Mutating a nanobody against the ribonuclease P protein component

Target, the ribonuclease P protein component from Bacteriovoracales: MELNNSLKFNFPKNNRLLSAKDFSYLKEEALFVRSGLFLFFHKTSQKSDGKTRIGISISSKNCNAVKRNLLKRKIREFFRHSEFRDLNRDIVIVLNKRRFKSVEDSLLKIEADLNAGFKNISKS

Starting nanobody binder, numbered sequentially rather than by an antibody scheme: EVQLVESGGGLVQPGGSLRLSCAASGVTGRIPAVGWFRQAPGKGREFVATHQSVRSITRTNYADSVKGRFTISRDNAGNSVYLQMNSLRAEDTAVYYCLFVILPGSDLDDVEEYWGQGTQVTVSS

Folding the sequences together gives this model.
Amino acid sequence: MELNNSLKFNFPKNNRLLSAKDFSYLKEEALFVRSGLFLFFHKTSQKSDGKTRIGISISSKNCNAVKRNLLKRKIREFFRHSEFRDLNRDIVIVLNKRRFKSVEDSLLKIEADLNAGFKNISKS
Amino acid sequence: EVQLVESGGGLVQPGGSLRLSCAASGVTGRIPAVGWFRQAPGKGREFVATHQSVRSITRTNYADSVKGRFTISRDNAGNSVYLQMNSLRAEDTAVYYCLFVILPGSDLDDVEEYWGQGTQVTVSS
Repeated sequence: MELNNSLKFNFPKNNRLLSAKDFSYLKEEALFVRSGLFLFFHKTSQKSDGKTRIGISISSKNCNAVKRNLLKRKIREFFRHSEFRDLNRDIVIVLNKRRFKSVEDSLLKIEADLNAGFKNISKS
Repeated sequence: EVQLVESGGGLVQPGGSLRLSCAASGVTGRIPAVGWFRQAPGKGREFVATHQSVRSITRTNYADSVKGRFTISRDNAGNSVYLQMNSLRAEDTAVYYCLFVILPGSDLDDVEEYWGQGTQVTVSS
């Protein structure tokens, strides 16, 4: 029973956008949600397997690679523990350049802004 | 350079109507979303309406306080957005800002938000 709790919150390949083709699917005709720090581009899942697949895009103009990887890890951690893993959506999460102030400020806002954005997508 | 020109604000009696316009120039790329926000004195900027228009999909969303009274629309070319405001109330008094979300190329992280400079709407008897 409890041996599966960590597996319940893993981040397997079927929850990830992996290829250039996966991202290209979203570049045309994706729906758009704005939520604080984040811009979400989303479409009905190309695989139509009931899963949410996410990709994360953070410009090198915002911060260095170490800080970008930290932010990406925190976004993935939120997603893994969230109720949004089964929306049947392909989603790219983009850091909103106009709202970004610092990594420290962003870390304080990640959970609330992601939650609001995913909830908007789940109702669409 | 992208420039937004807002118009249509003014003074109107309660129950009256106004139509706001916002035209974008200098746009390169696509405009996946446009919208209207407002800011009353001493308050933060609050959401009013959004319009998403991508080839086969059109979606509009409204704040609860304006639903049924306001209508957002966008011209066929997508470079102008409008807000038809009916049954205006004193509480609608604010500076109204248009928002254009612009994707200049193929990379989604190049997306930018552009805000108009604001147009005053005053609802007073």

Nothing here is measured; every structure and outcome is a prediction.

1. Problem: Binder S106, in CDR3, only grazes target K27. Does S106G reduce predicted affinity? Solution: No, it seems steady, and the starting design stays. Glycine also grazes K27 while a few contacts shift elsewhere, so the serine side chain probably adds little.

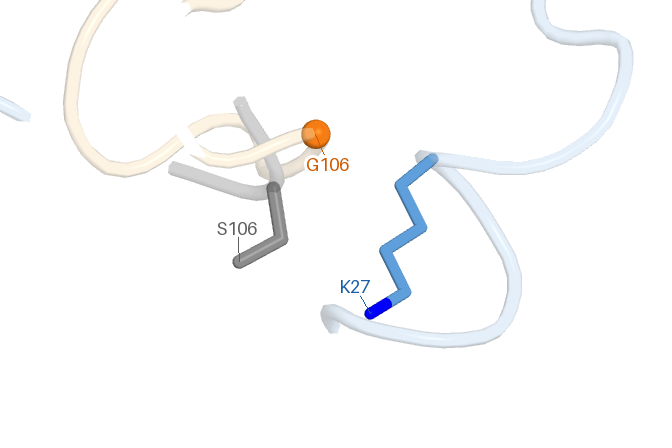
S106G beside target K27, with the old side chain gray, the new one orange and target residues blue. Each close-up shows one of several predicted models, with close polar atoms joined by dashes; the text follows the consensus of the predictions, so the two can differ.

2. Problem: Binder V101, in CDR3, rests on target F32. Might V101L make a weaker binder? Solution: Not weaker, just equivalent in the prediction, so valine stays. Leucine reaches target L39 and F41 as well, but touching more hydrophobic surface brings no evident benefit here.

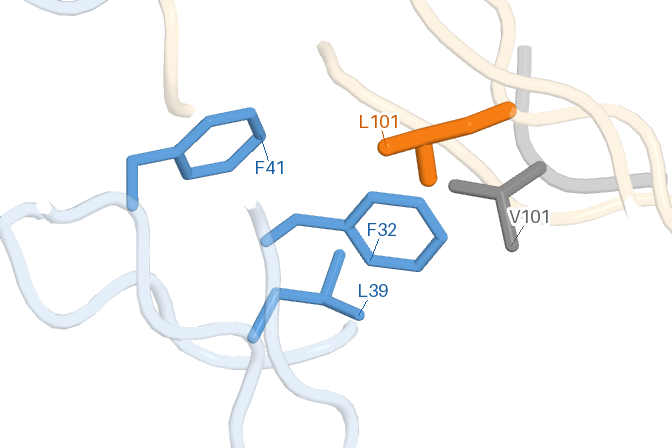
V101L with target F32, L39 and F41.

3. Problem: Binder V111, in CDR3, sits against target L39, F41 and V94. Does V111T impair binding? Solution: No; predicted binding is left intact, and the mutation is not adopted. Threonine keeps L39 and F41 but loses V94, while binder E112 gains a salt bridge to target R98. Its valine-like shape probably lets it fit.

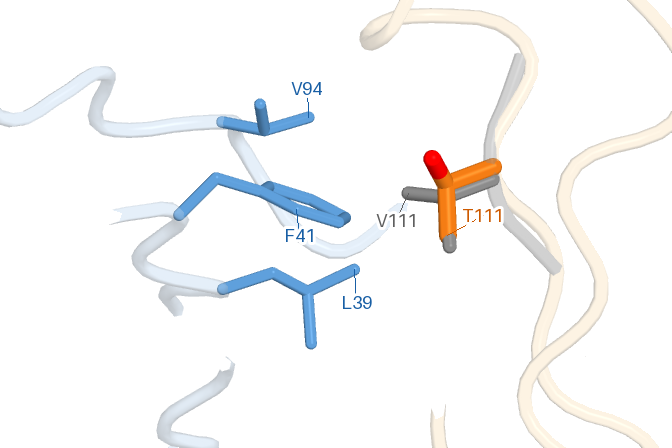
V111T with target L39, F41 and V94.

4. Problem: Binder D107, in CDR3, brushes target K27. How does predicted affinity change with D107Y? Solution: It holds steady, and aspartate stays. Tyrosine finds no lasting contact, so its ring seems to have nothing to work with.

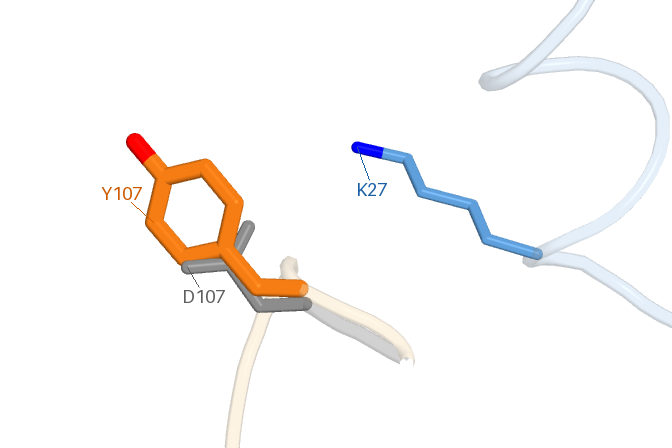
D107Y with target K27.

5. Problem: Does V111W, at the binder's contact with target L39, F41 and V94, reduce affinity? Solution: Yes, predicted affinity decreases, and the candidate is dropped. It cannot be placed reliably on the target. The indole may be too large for a space that accepts valine and threonine.

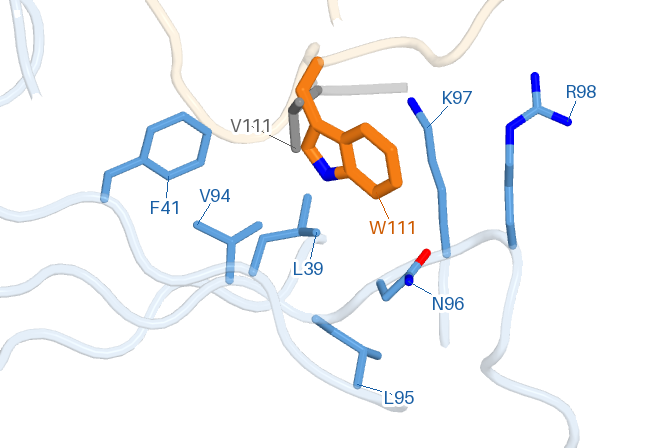
V111W with target L39, F41 and V94 through R98.

6. Problem: Might V111F, facing the same three target residues, weaken the binder? Solution: Yes, it is predicted to be weaker, so valine remains. Again no dependable binding arrangement emerges. Both aromatic residues fare worse while polar threonine is tolerated, suggesting that size matters more here than hydrophobicity.

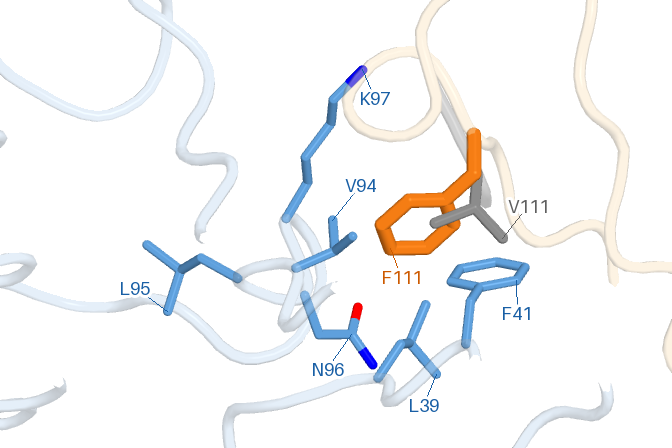
V111F with target L39, F41 and V94 through K97.

7. Problem: Binder P32, in CDR1, has no stable target contact. Does P32I impair binding? Solution: No, it improves predicted binding, giving the best design so far. Isoleucine lies against target F32 and F41, and binder D109 gains contact with target S59. Covering two aromatic rings with a branched hydrophobic side chain probably helps.

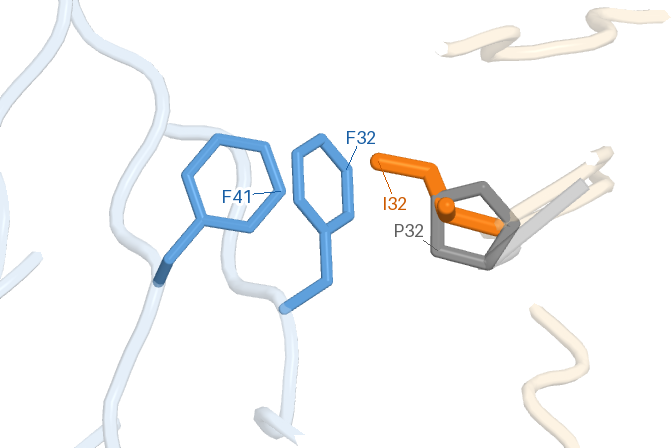
P32I with target F32 and F41.

8. Problem: Binder S106 now makes a backbone hydrogen bond to target K27. What does S106L do to predicted affinity? Solution: It holds steady, and serine stays. Leucine only skims K27. With glycine also tolerated, side-chain size seems unimportant here.

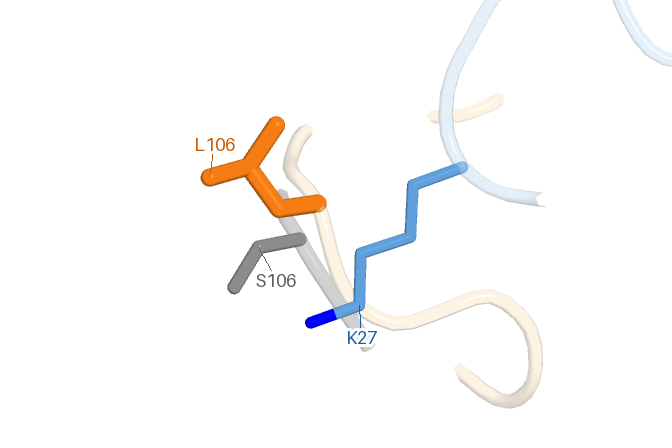
S106L with target K27.

9. Problem: Binder Y114, at the end of CDR3, scarcely meets target R98. Does Y114W reduce affinity? Solution: Yes, computed affinity decreases, so tyrosine is kept. Tryptophan makes no consistent contact, and binder E112 loses its salt bridge to target K97. The larger ring may disturb the neighboring loop.

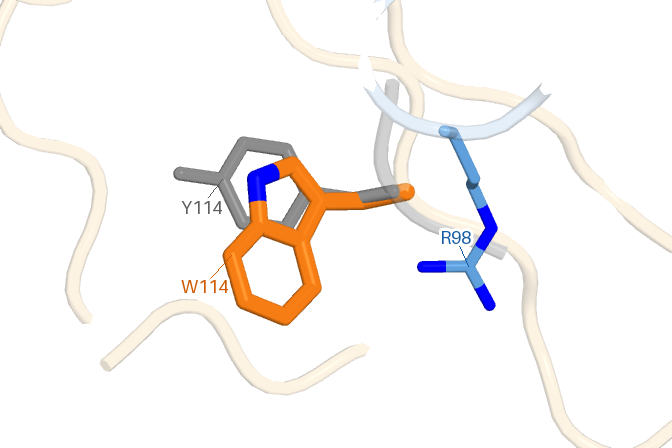
Y114W with target R98.

10. Problem: Binder R55, in CDR2, leans on target E29. Would R55G make a weaker binder? Solution: Not weaker; it is predicted to be stronger and becomes the best design so far. Glycine hardly meets E29, but binder V54 gains contact with target L31, and binder L108 with target L26. Its small size or backbone freedom may let the loops settle closer.

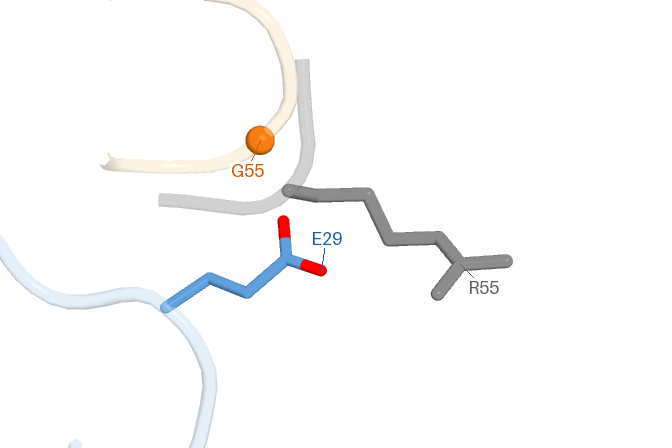
R55G with target E29.

11. Problem: Binder L108, in CDR3, nestles among target L26, K27, F41 and V92. Does L108S impair binding? Solution: Yes, predicted binding is severely impaired, and leucine stays. The candidate has no reliable placement. Leucine is probably a hydrophobic anchor that small, polar serine cannot replace.

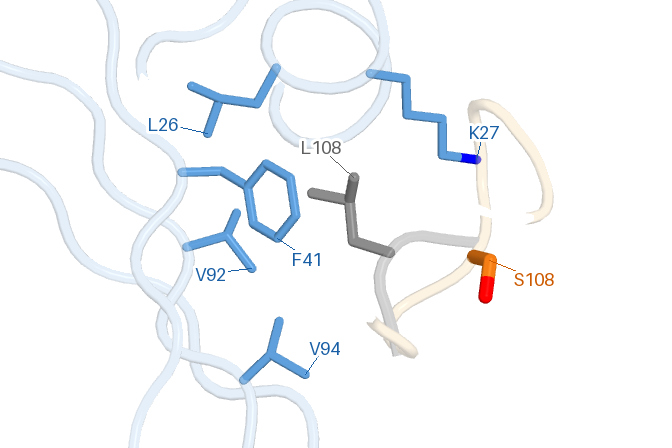
L108S laid onto the earlier design's pose, with target L26, K27, F41, V92 and V94.

12. Problem: Binder V54, in CDR2, touches target E29 and L31. How does predicted affinity respond to V54M? Solution: It rises, and the mutation is carried forward. Methionine contacts target K27, E29, A30 and F41, its flexible length probably helping it reach the aromatic patch. Binder S56 gains hydrogen bonds to target E29 and binder I57 settles against that residue, although binder D109 loses a backbone hydrogen bond to target K97.

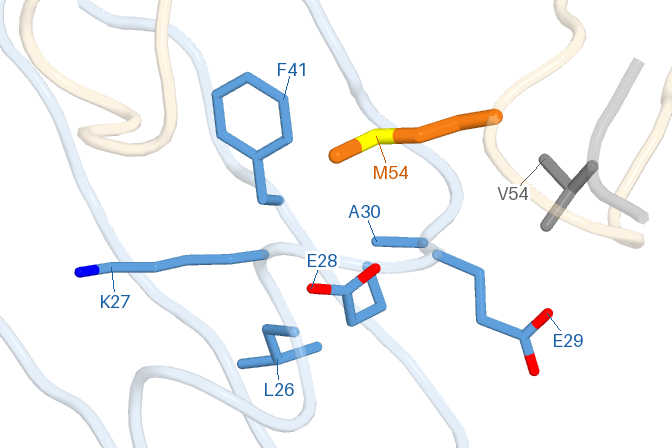
V54M, with the old binder laid onto the new pose, beside target L26 through A30 and F41.

13. Problem: Binder D109, in CDR3, touches target S57, S59 and V94 and hydrogen-bonds to the first. Does D109S reduce affinity? Solution: No, modelled affinity increases, making this the best design so far. Serine loses the hydrogen bond but keeps those neighbors and adds target I58. Binder E112 gains packing against target K97, while binder D107 loses a salt bridge to target K27. A small neutral residue may be easier to bury here than a carboxylate.

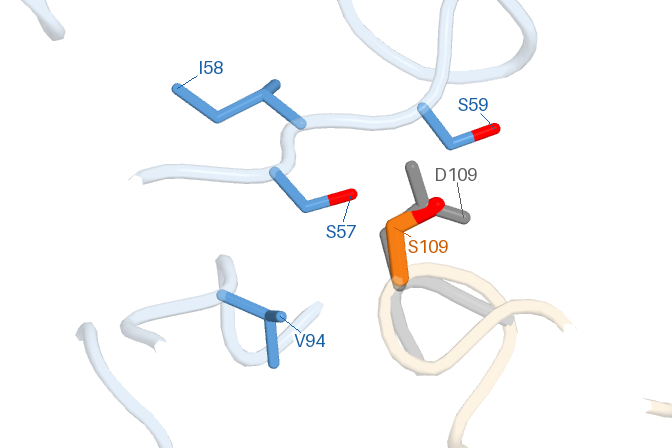
D109S with target S57, I58, S59 and V94.

14. Problem: Binder L99, in CDR3, lies against target R34. Might L99D weaken the binder? Solution: Not weaker, just equivalent as computed, so leucine stays. Aspartate keeps the contact and adds a salt bridge. Among other shifts, binder T50 hydrogen-bonds to target R34 and binder E113 pairs with target R99. The cost of stripping water from these groups may cancel their attraction.

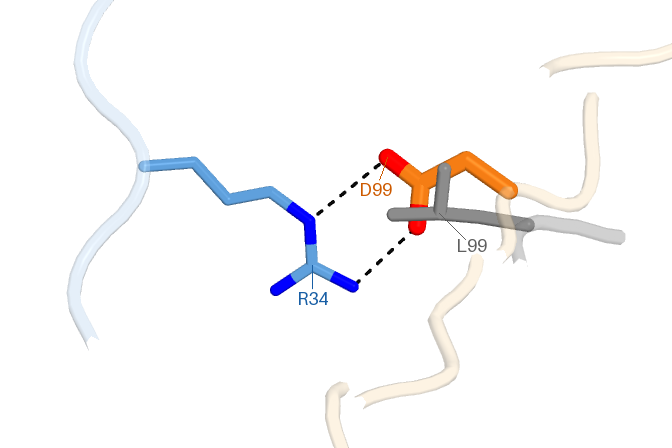
L99D with target R34.

15. Problem: Binder S56, in CDR2, hydrogen-bonds to target E29 through both backbone and side chain. Does S56R impair binding? Solution: No; predicted binding is about the same, and serine remains. Arginine keeps the backbone bond and rests against E29 without forming a salt bridge, apparently an even trade for the hydroxyl's bond.

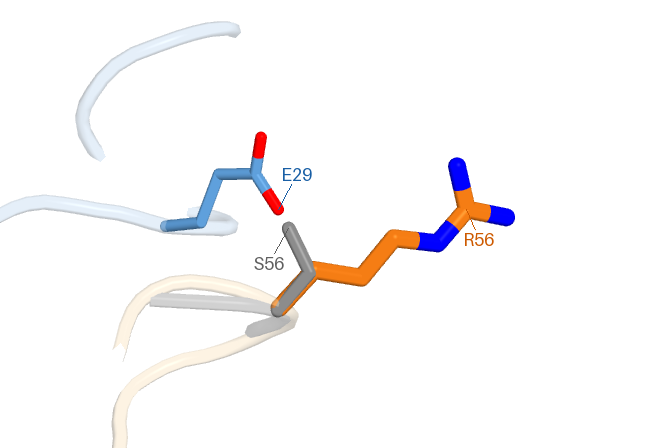
S56R with target E29.

16. Problem: Binder G55 lightly brushes target E28 and E29. What happens to predicted affinity with G55Y? Solution: It falls sharply, and glycine is kept. Tyrosine lies against E28, but despite some gains elsewhere, binder R30 loses its hydrogen bonds to the target backbone at K27 and E28, and binder S56 its backbone bond to E29. Since arginine also trails glycine, bulk here probably hinders the loop's fit.

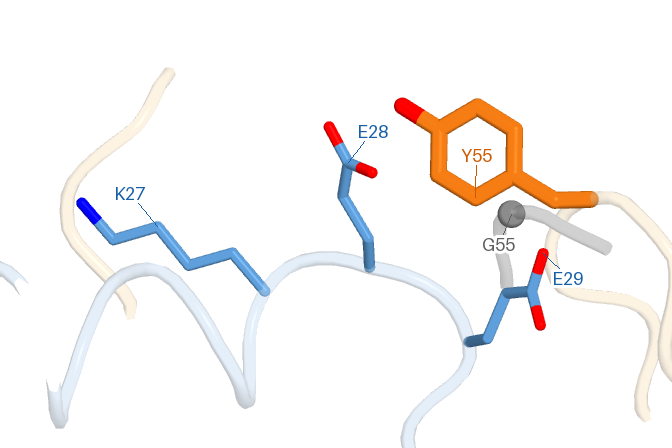
G55Y with target K27, E28 and E29.

17. Problem: Binder A33, in CDR1, touches target F32. Does A33W reduce affinity? Solution: No, predicted affinity increases, and the mutation is kept. Tryptophan spans target F32 and R34. An indole suits both aromatic and cationic neighbors, which may outweigh the packing contacts lost by binder Q52, S109 and V111.

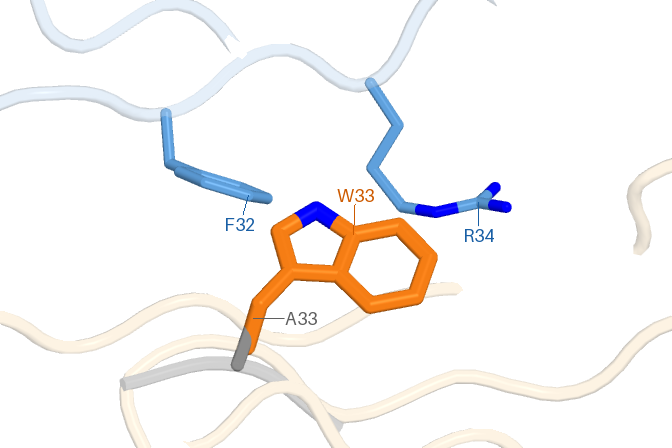
A33W with target F32 and R34.

The best design overall carries P32I, A33W, V54M, R55G and D109S. It is predicted to bind far better than the start, with a confidently modelled interface.

Final sequence: EVQLVESGGGLVQPGGSLRLSCAASGVTGRIIWVGWFRQAPGKGREFVATHQSMGSITRTNYADSVKGRFTISRDNAGNSVYLQMNSLRAEDTAVYYCLFVILPGSDLSDVEEYWGQGTQVTVSS

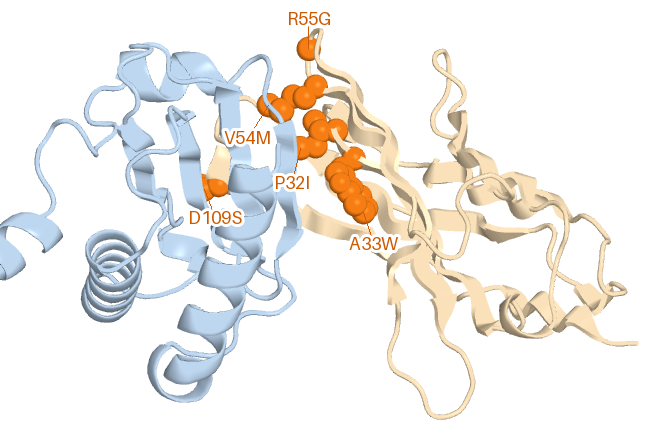
The final complex, target pale blue and binder pale orange, with side chains that differ from the start as orange spheres.

The predictions favor a binder that covers the target's hydrophobic patch around F32 and F41. On the binder, that means branched isoleucine at 32, tryptophan at 33, flexible methionine at 54, an anchoring leucine at 108 and a compact residue such as valine at 111. Glycine is preferred at 55, and serine over aspartate at 109.

Polar contacts surround this core in the final model. Binder R30 and Q52 hydrogen-bond to the target backbone, binder S56 bonds to target E29, and binder D110 and E113 form salt bridges with target K61 and R34, respectively. Of these, only S56 is varied, so the others' importance is inferred from structure alone.

The predictions argue against aromatic bulk at binder position 111, large side chains at 55, a small polar residue at 108 and tryptophan at 114. Adding a complementary charge at 56 or 99 brings no clear gain, so they favor getting the shape to fit before adding charge pairs.